The target is a lipocalin-like domain-containing protein from Pontibacter, and the sequence shown may be just one domain of it. The binding site combines a short helix with neighbouring loops and strands.

Target sequence: MMFSFASCELIEDMLPVPGTEEPEPEPEAPSPLEMLVTDSLSTGLVWQLQQVQLDGADFTAAYDQVYQLDNSYFDIRSDGTFSGALLGETYYNDPKWQAEGNVLTLTHDYIVQGLSPTQMVLERTLPAGGPGEVVTYVFVKE

Starting binder, a 64-residue minibinder: SQKEWVEEALSKKDLSEAHKERVRQKAVVIFGHFNAAVAKGISAATAARHLRTSKELVEKLVNQ

This is the structural model for those sequences.
């Protein structure tokens, strides 16, 4: 019995982008994994938080009053680990990430709403003290 | 009012005047976003969630 590779098992299921296939083999066409992974120690790039929305309304400036969005980022690594911080929650000891279908797990489960070489859009329903808020996080690779 | 709520939240802590003034100024921005969303005609349920989040953000500032 073959043991599966947990962090990269479902790479092809990460990309919900219709109509992006190339007509011929392209040696530089990005895969979903290549779009997702930053490996900042070799590239100098991270997923930097650019915008926060609550139920579709832009709350970026409100969150920036408290958390300084520049301090919120993910470094998602090809070795299956990640690091960073999101709105005051810091992720220590390089936890593992997983992707299955359109769900990306970075300690919490996010629905991947969009993924390109330069932008990642994640959605999460927060477990607030009532019906959860739908929060959308817009990241840019920089 | 939002100002009255902010003053009540500040009164629960032994904060410096500089800290209180920072919270007051930042709370204006936070509630400004909430007020703008309400002005655009969001539902009552959405307004309640946004108000709760706005208050939680201000409470984070109070407790820094």
């Amino acid at each position: 019995m073959m043991f599966s590779f947990a962090s990269c098992e479902l790479i092809e299921d990460m990309l919900p982008v219709p109509g992006t296939e190339e007509p011929e083999p392209e040696p530089e066409a990005p895969s979903p994994l290549e779009m997702l992974v930053t490996d900042s120690l070799s590239t100098g790039l991270v997923w930097q938080l650019q915008q926060v929305q609550l139920d579709g309304a832009d709350f970026t400036a409100a969150y920036d009053q408290v958390y300084q969005l520049d301090n919120s980022y993910f470094d998602i690594r090809s070795d299956g680990t990640f690091s960073g911080a999101l709105l005051g929650e810091t992720y220590y000891n390089d936890p593992k990430w997983q992707a299955e279908g359109n769900v990306l797990t970075l300690t919490h489960d996010y629905i991947v709403q969009g993924l390109s070489p330069t932008q990642m859009v994640l959605e999460r329903t927060l477990p607030a003290g009532g019906p959860g808020e739908v929060v959308t996080y817009v990241f840019v690779k920089e | 009012s939002q100002k009255e709520w902010v003053e009540e939240a500040l009164s629960k802590k032994d904060l410096s005047e500089a800290h209180k003034e920072r919270v007051r100024q930042k709370a204006v921005v936070i509630f400004g976003h909430f007020n703008a969303a309400v002005a655009k005609g969001i539902s009552a349920a959405t307004a309640a969630r946004h108000l709760r989040t706005s208050k939680e953000l201000v409470e984070k500032l109070v407790n820094q």

The target's helix, T60 to Y67, faces the binder's second and third helices. Beside it lie the target's L54 and E133, on strands, and loop residues including D55, D58 and F59. All structures and binding outcomes here are computed estimates, and none has been measured. Each variant is compared with the template, the best design so far, which at first is the starting binder.

## Phenylalanine at position 30

The binder's I30, on its second helix, packs against A62 and Q65 of the target. What happens with the aromatic replacement I30F?

Affinity is expected to fall sharply. No reliable bound structure emerges, so there are no new contacts to inspect. A rigid ring may be too bulky for a place so close to the target's helix.

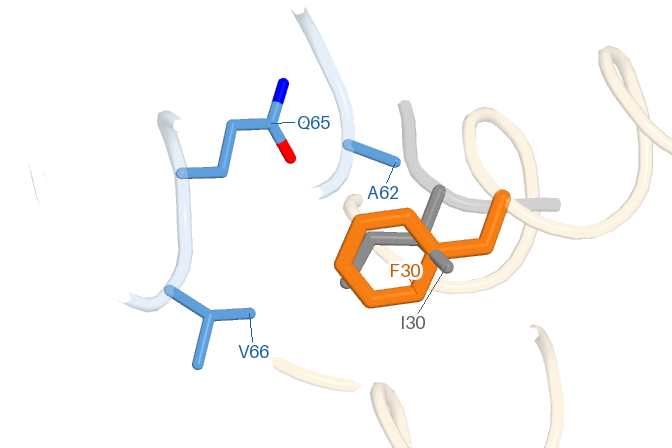
I30F beside target A62, Q65 and V66, with the old side chain in gray, the new one in orange and the target's residues in blue. Throughout, dashed lines are the polar contacts of just the one model drawn; the description keeps to bonds found in a majority of the models.

## Methionine at position 30

Methionine is hydrophobic too, but flexible. How does I30M fare in isoleucine's place against the target's A62 and Q65?

It is expected to reduce affinity greatly. M30 touches the same two residues, and the binder's Q64 even gains a hydrogen bond to the backbone of target V66, so the contacts do not explain the loss. Isoleucine's compact, branched shape may matter more than hydrophobicity alone.

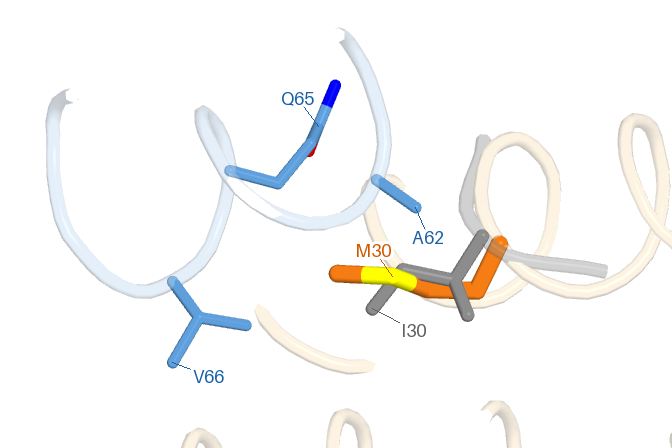
I30M with target A62, Q65 and V66.

## Alanine at position 57

On the binder's third helix, L57 rests on the target's A62, Y63 and V66. What follows when L57A trims it to a methyl group?

A large drop in affinity is expected, and the binder has no dependable placement. Alanine suits a helix, but it probably cannot reach across this hydrophobic patch.

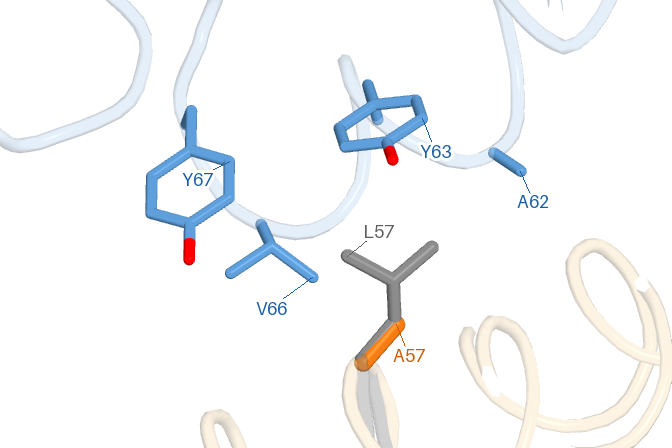
L57A, laid onto the template's pose, with target A62, Y63, V66 and Y67.

## Isoleucine at position 57

L57I offers the target's A62, Y63 and V66 a side chain of the same size as leucine. What does rearranging the atoms do?

This too is expected to reduce affinity severely, and leaves the complex uncertain. Isoleucine branches nearer the backbone, which changes its reach and suits a helix less well. The patch seems to need leucine's shape as well as its volume.

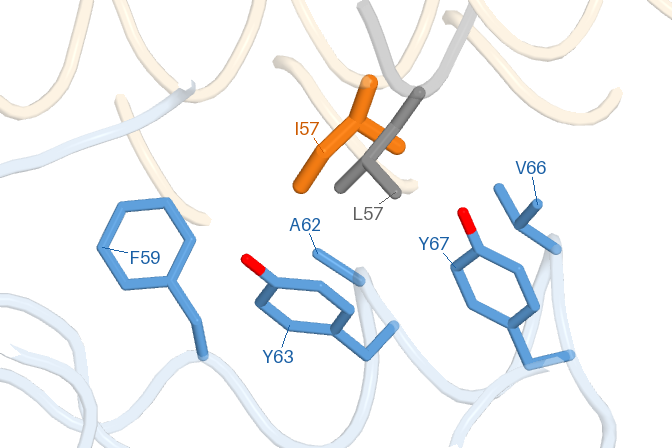
L57I with target F59, A62, Y63, V66 and Y67.

## Tyrosine at position 50

The binder's H50, on the third helix, hydrogen-bonds to the backbone of target L54 and packs against L54 and F59. How does the larger ring of H50Y compare?

The replacement is expected to reduce affinity. Y50 keeps the hydrogen bond and both packing partners, and adds target A57. Nothing in these contacts accounts for the decline, though the longer side chain may fit less comfortably.

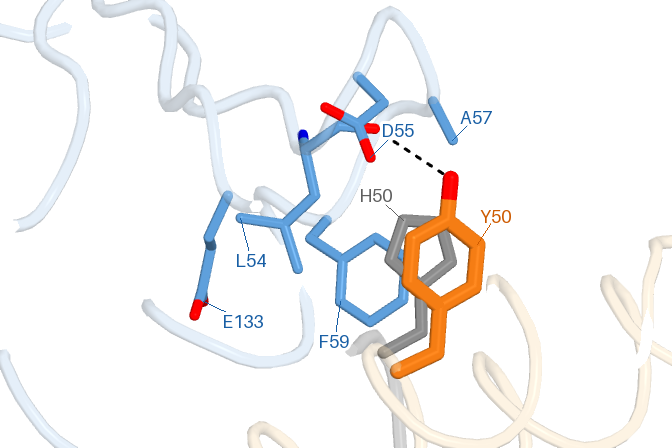
H50Y with target L54, D55, A57, F59 and E133.

## Asparagine at position 50

H50N puts a small amide where histidine meets the target's L54 and F59. Does that change the predicted binding?

Yes, a steep loss of affinity is expected. N50 still packs against both residues, but the hydrogen bond to the L54 backbone is gone. Together with tyrosine, this suggests that the bond matters and that histidine is the right size to make it.

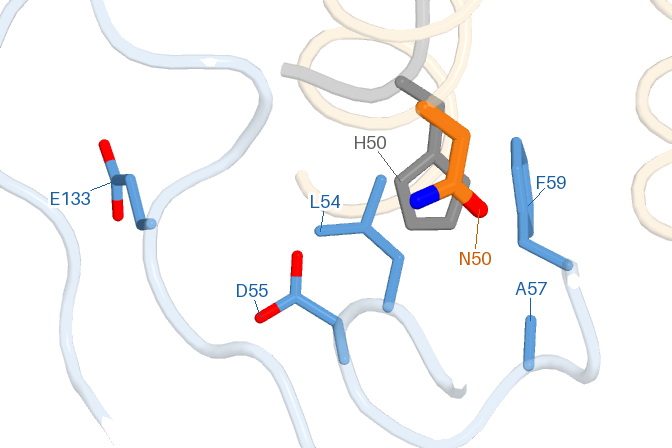
N50 from the H50N replacement, with target L54, D55, A57, F59 and E133.

## Glutamate at position 45

A45, early in the binder's third helix, has no steady contact with the target. What comes of the longer, negatively charged A45E?

It is expected to enhance affinity, and this variant becomes the template. E45 packs against P131 in a target loop. Its methylene groups probably reach a surface that alanine cannot, extending the edge of the interface. All following variants start from a template carrying E45.

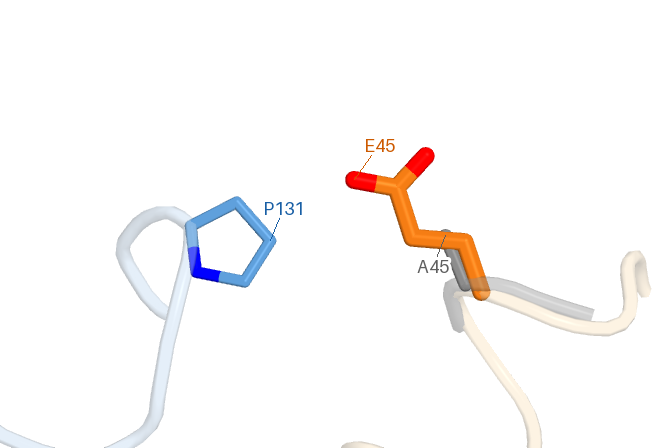
A45E with target P131.

## Leucine at position 26

The binder's K26, on the second helix, packs against target Q65 and hydrogen-bonds to its backbone. What is the effect of the nonpolar K26L?

Expected affinity drops a long way, and no trustworthy complex is obtained. Leucine has no side-chain donor, so the likely cost is the hydrogen bond to the carbonyl near the end of the target's helix.

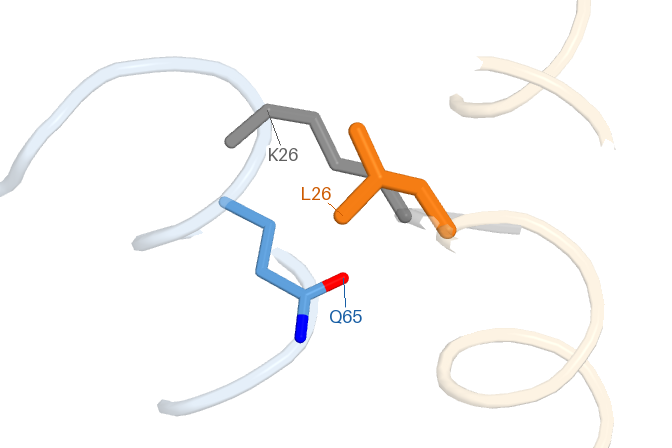
K26L with target Q65.

## Lysine at position 30

The target is rich in acidic residues, and the binder's I30 lies against its A62 and Q65. How does the positive charge of I30K play out?

I30K is expected to reduce affinity greatly, with no settled binding arrangement. Neither local partner is acidic, so the charge may be buried without compensation. Like phenylalanine and methionine, lysine also lacks isoleucine's compact branching.

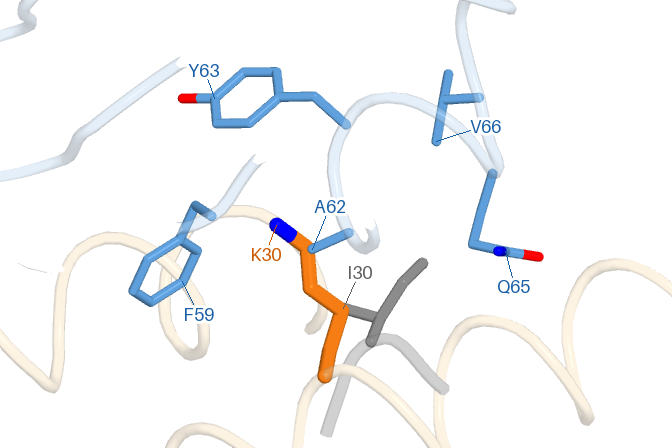
I30K, laid onto the template's pose, with target F59, A62, Y63, Q65 and V66.

## Glutamine at position 61

Near the end of the binder's third helix, L61 packs against target V66. What happens when L61Q makes this position polar?

The expected result is much lower affinity. Q61 still touches V66, and binder R49 gains a hydrogen bond to the backbone of target G132. However, binder E45 loses target P131, and binder T53 loses target Y63. An amide is probably a poorer partner for valine, and the distant changes suggest that the binder shifts.

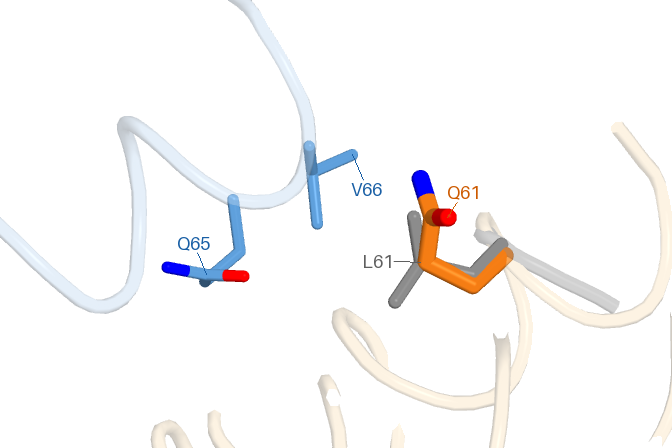
L61Q with target Q65 and V66.

## Aspartate at position 61

L61D swaps the same leucine, next to target V66, for a short acid. Where does that leave the design?

It is expected to reduce affinity drastically, and the bound position becomes uncertain. Aspartate offers little nonpolar surface and is unfavorable within a helix. Both replacements here point to a need for hydrophobic cover over V66.

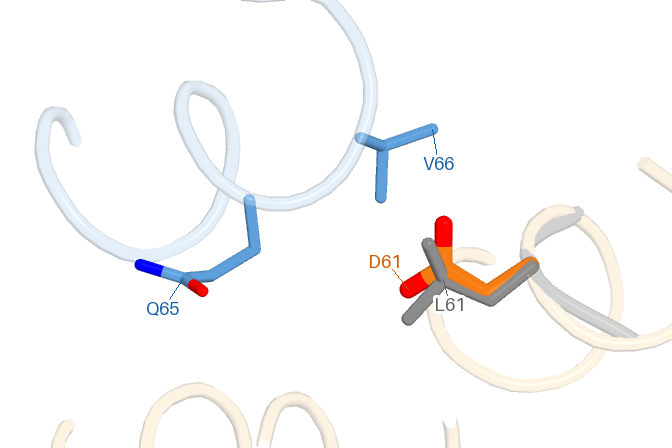
L61D, laid onto the template's pose, with target Q65 and V66.

## Glutamate at position 49

The binder's R49, on the third helix, forms a salt bridge with target D55 and packs against target E133. What does reversing its charge with R49E do?

A major loss of affinity is expected, with no credible docked structure. Glutamate cannot keep the salt bridge, and would probably be repelled by both acidic neighbours.

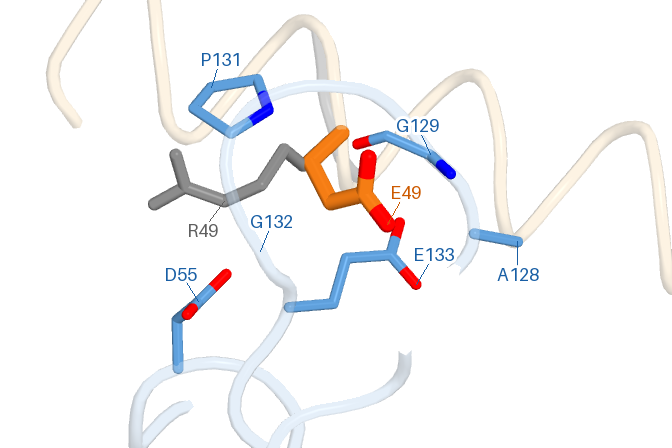
R49E, laid onto the template's pose, with target D55, P131, G132 and E133.

## Asparagine at position 54

S54, midway along the binder's third helix, only grazes target F59. How does the somewhat larger S54N compare?

The variant is expected to reduce affinity. N54 brushes target F59 and A62 without packing firmly, while binder E45 loses its contact with target P131. The extra bulk may nudge the helix out of place.

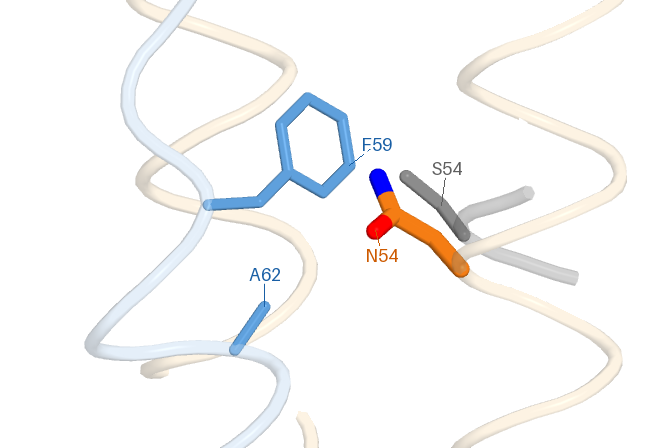
S54N with target F59 and A62.

## Alanine at position 57 revisited

In the template carrying E45, the binder's L57 touches target Y67 as well as A62, Y63 and V66. What does L57A do in this setting?

Once more, affinity is expected to fall steeply and the binder cannot be placed reliably. The gain from E45 apparently cannot make up for losing this hydrophobic anchor.

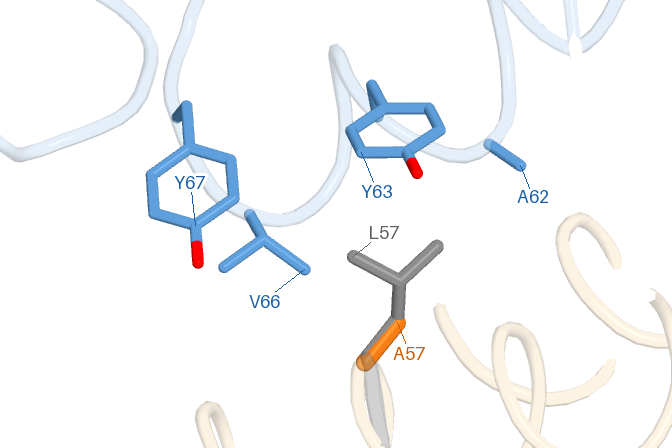
L57A, laid onto the pose of the template carrying E45, with target A62, Y63, V66 and Y67.

## Lysine at position 45

The binder's E45 packs against target P131. What follows from E45K, which keeps a long side chain but flips its charge?

Lower affinity is expected. K45 makes only glancing contact with P131, and binder T53 loses target Y63. Length alone is evidently not enough. Glutamate might also steady its own helix by pairing with binder R49, one turn away, which lysine would repel.

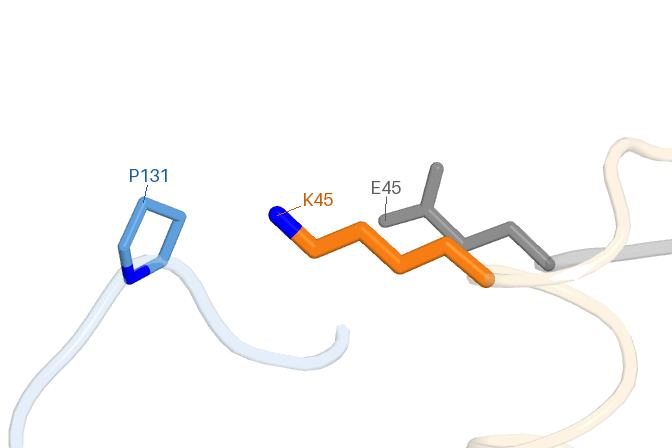
E45K with target P131.

## Leucine at position 33

In the current template, H33 on the binder's second helix packs against target A61 and A62. How does the hydrophobic H33L fare beside these alanines?

It is expected to reduce affinity by a wide margin, and yields no convincing complex. The alanines sit in the first turn of the target's helix, where backbone groups are exposed. Leucine may cover these without offering a hydrogen-bond partner.

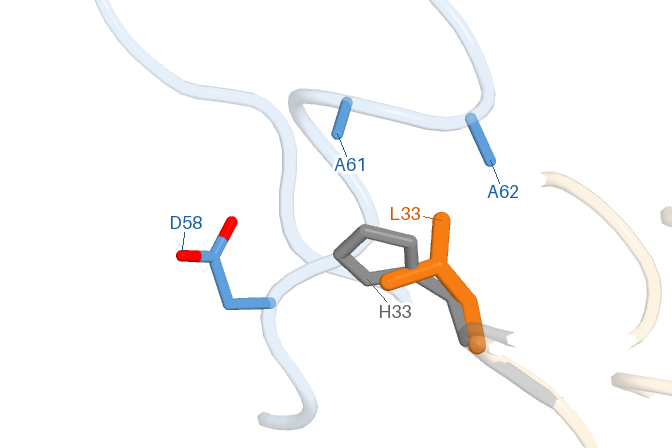
H33L, laid onto the template's pose, with target D58, A61 and A62.

## Glutamine at position 33

H33Q puts a flexible amide in place of the ring that meets target A61 and A62. What does that bring?

The replacement is expected to enhance affinity, and this variant becomes the template. Q33 hydrogen-bonds to the backbone of target D58, T60, A61 and A62, and packs against F59, A61 and A62. Its amide, both donor and acceptor, probably caps the start of the target's helix better than histidine does. The gain comes even though binder T53 loses target Y63, so that contact seems dispensable.

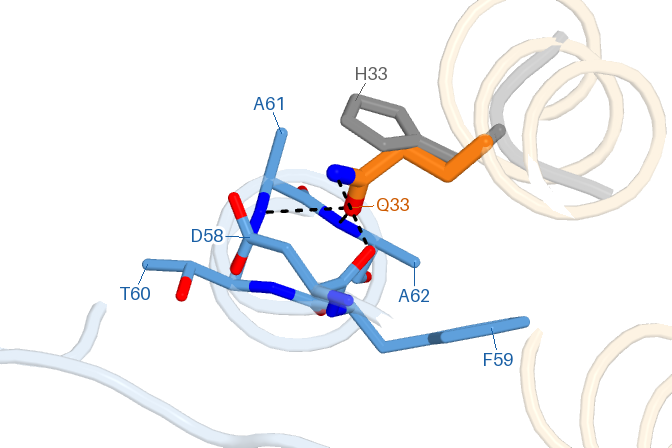
H33Q with target D58, F59, T60, A61 and A62.

## What this target wants

The best design overall carries A45E+H33Q. It is expected to enhance affinity greatly over the starting binder, and its interface is modelled with confidence.

Final sequence: SQKEWVEEALSKKDLSEAHKERVRQKAVVIFGQFNAAVAKGISAETAARHLRTSKELVEKLVNQ

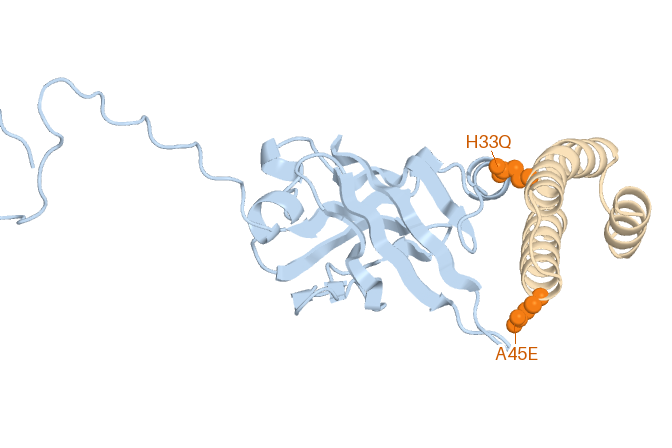
The final complex, with the target in pale blue, the binder in pale orange and the side chains changed by A45E+H33Q as orange spheres.

The predictions favor closely fitted hydrophobic side chains along the target's helix: the binder's I30 against A62 and Q65, its L57 against A62, Y63 and V66, and its L61 against V66. Around these, they favor polar groups that reach the target's backbone, with the binder's Q33 at the start of that helix, K26 near its end and H50 at target L54.

At the loops, the preference is for arginine at binder position 49, paired with target D55, and glutamate at 45, although its contact with target P131 is not a steady feature of the final model. The binder's V29, F34, T46, T53 and K60 also contact the target, but their replacements are untested.

The predictions argue against reshaping or shrinking the hydrophobic anchors, making them polar, putting leucine at binder position 26 or 33, or setting an acid opposite target D55. They also favor keeping the small serine at binder position 54 and histidine at 50, where a larger ring touches more of the target yet is expected to bind less well.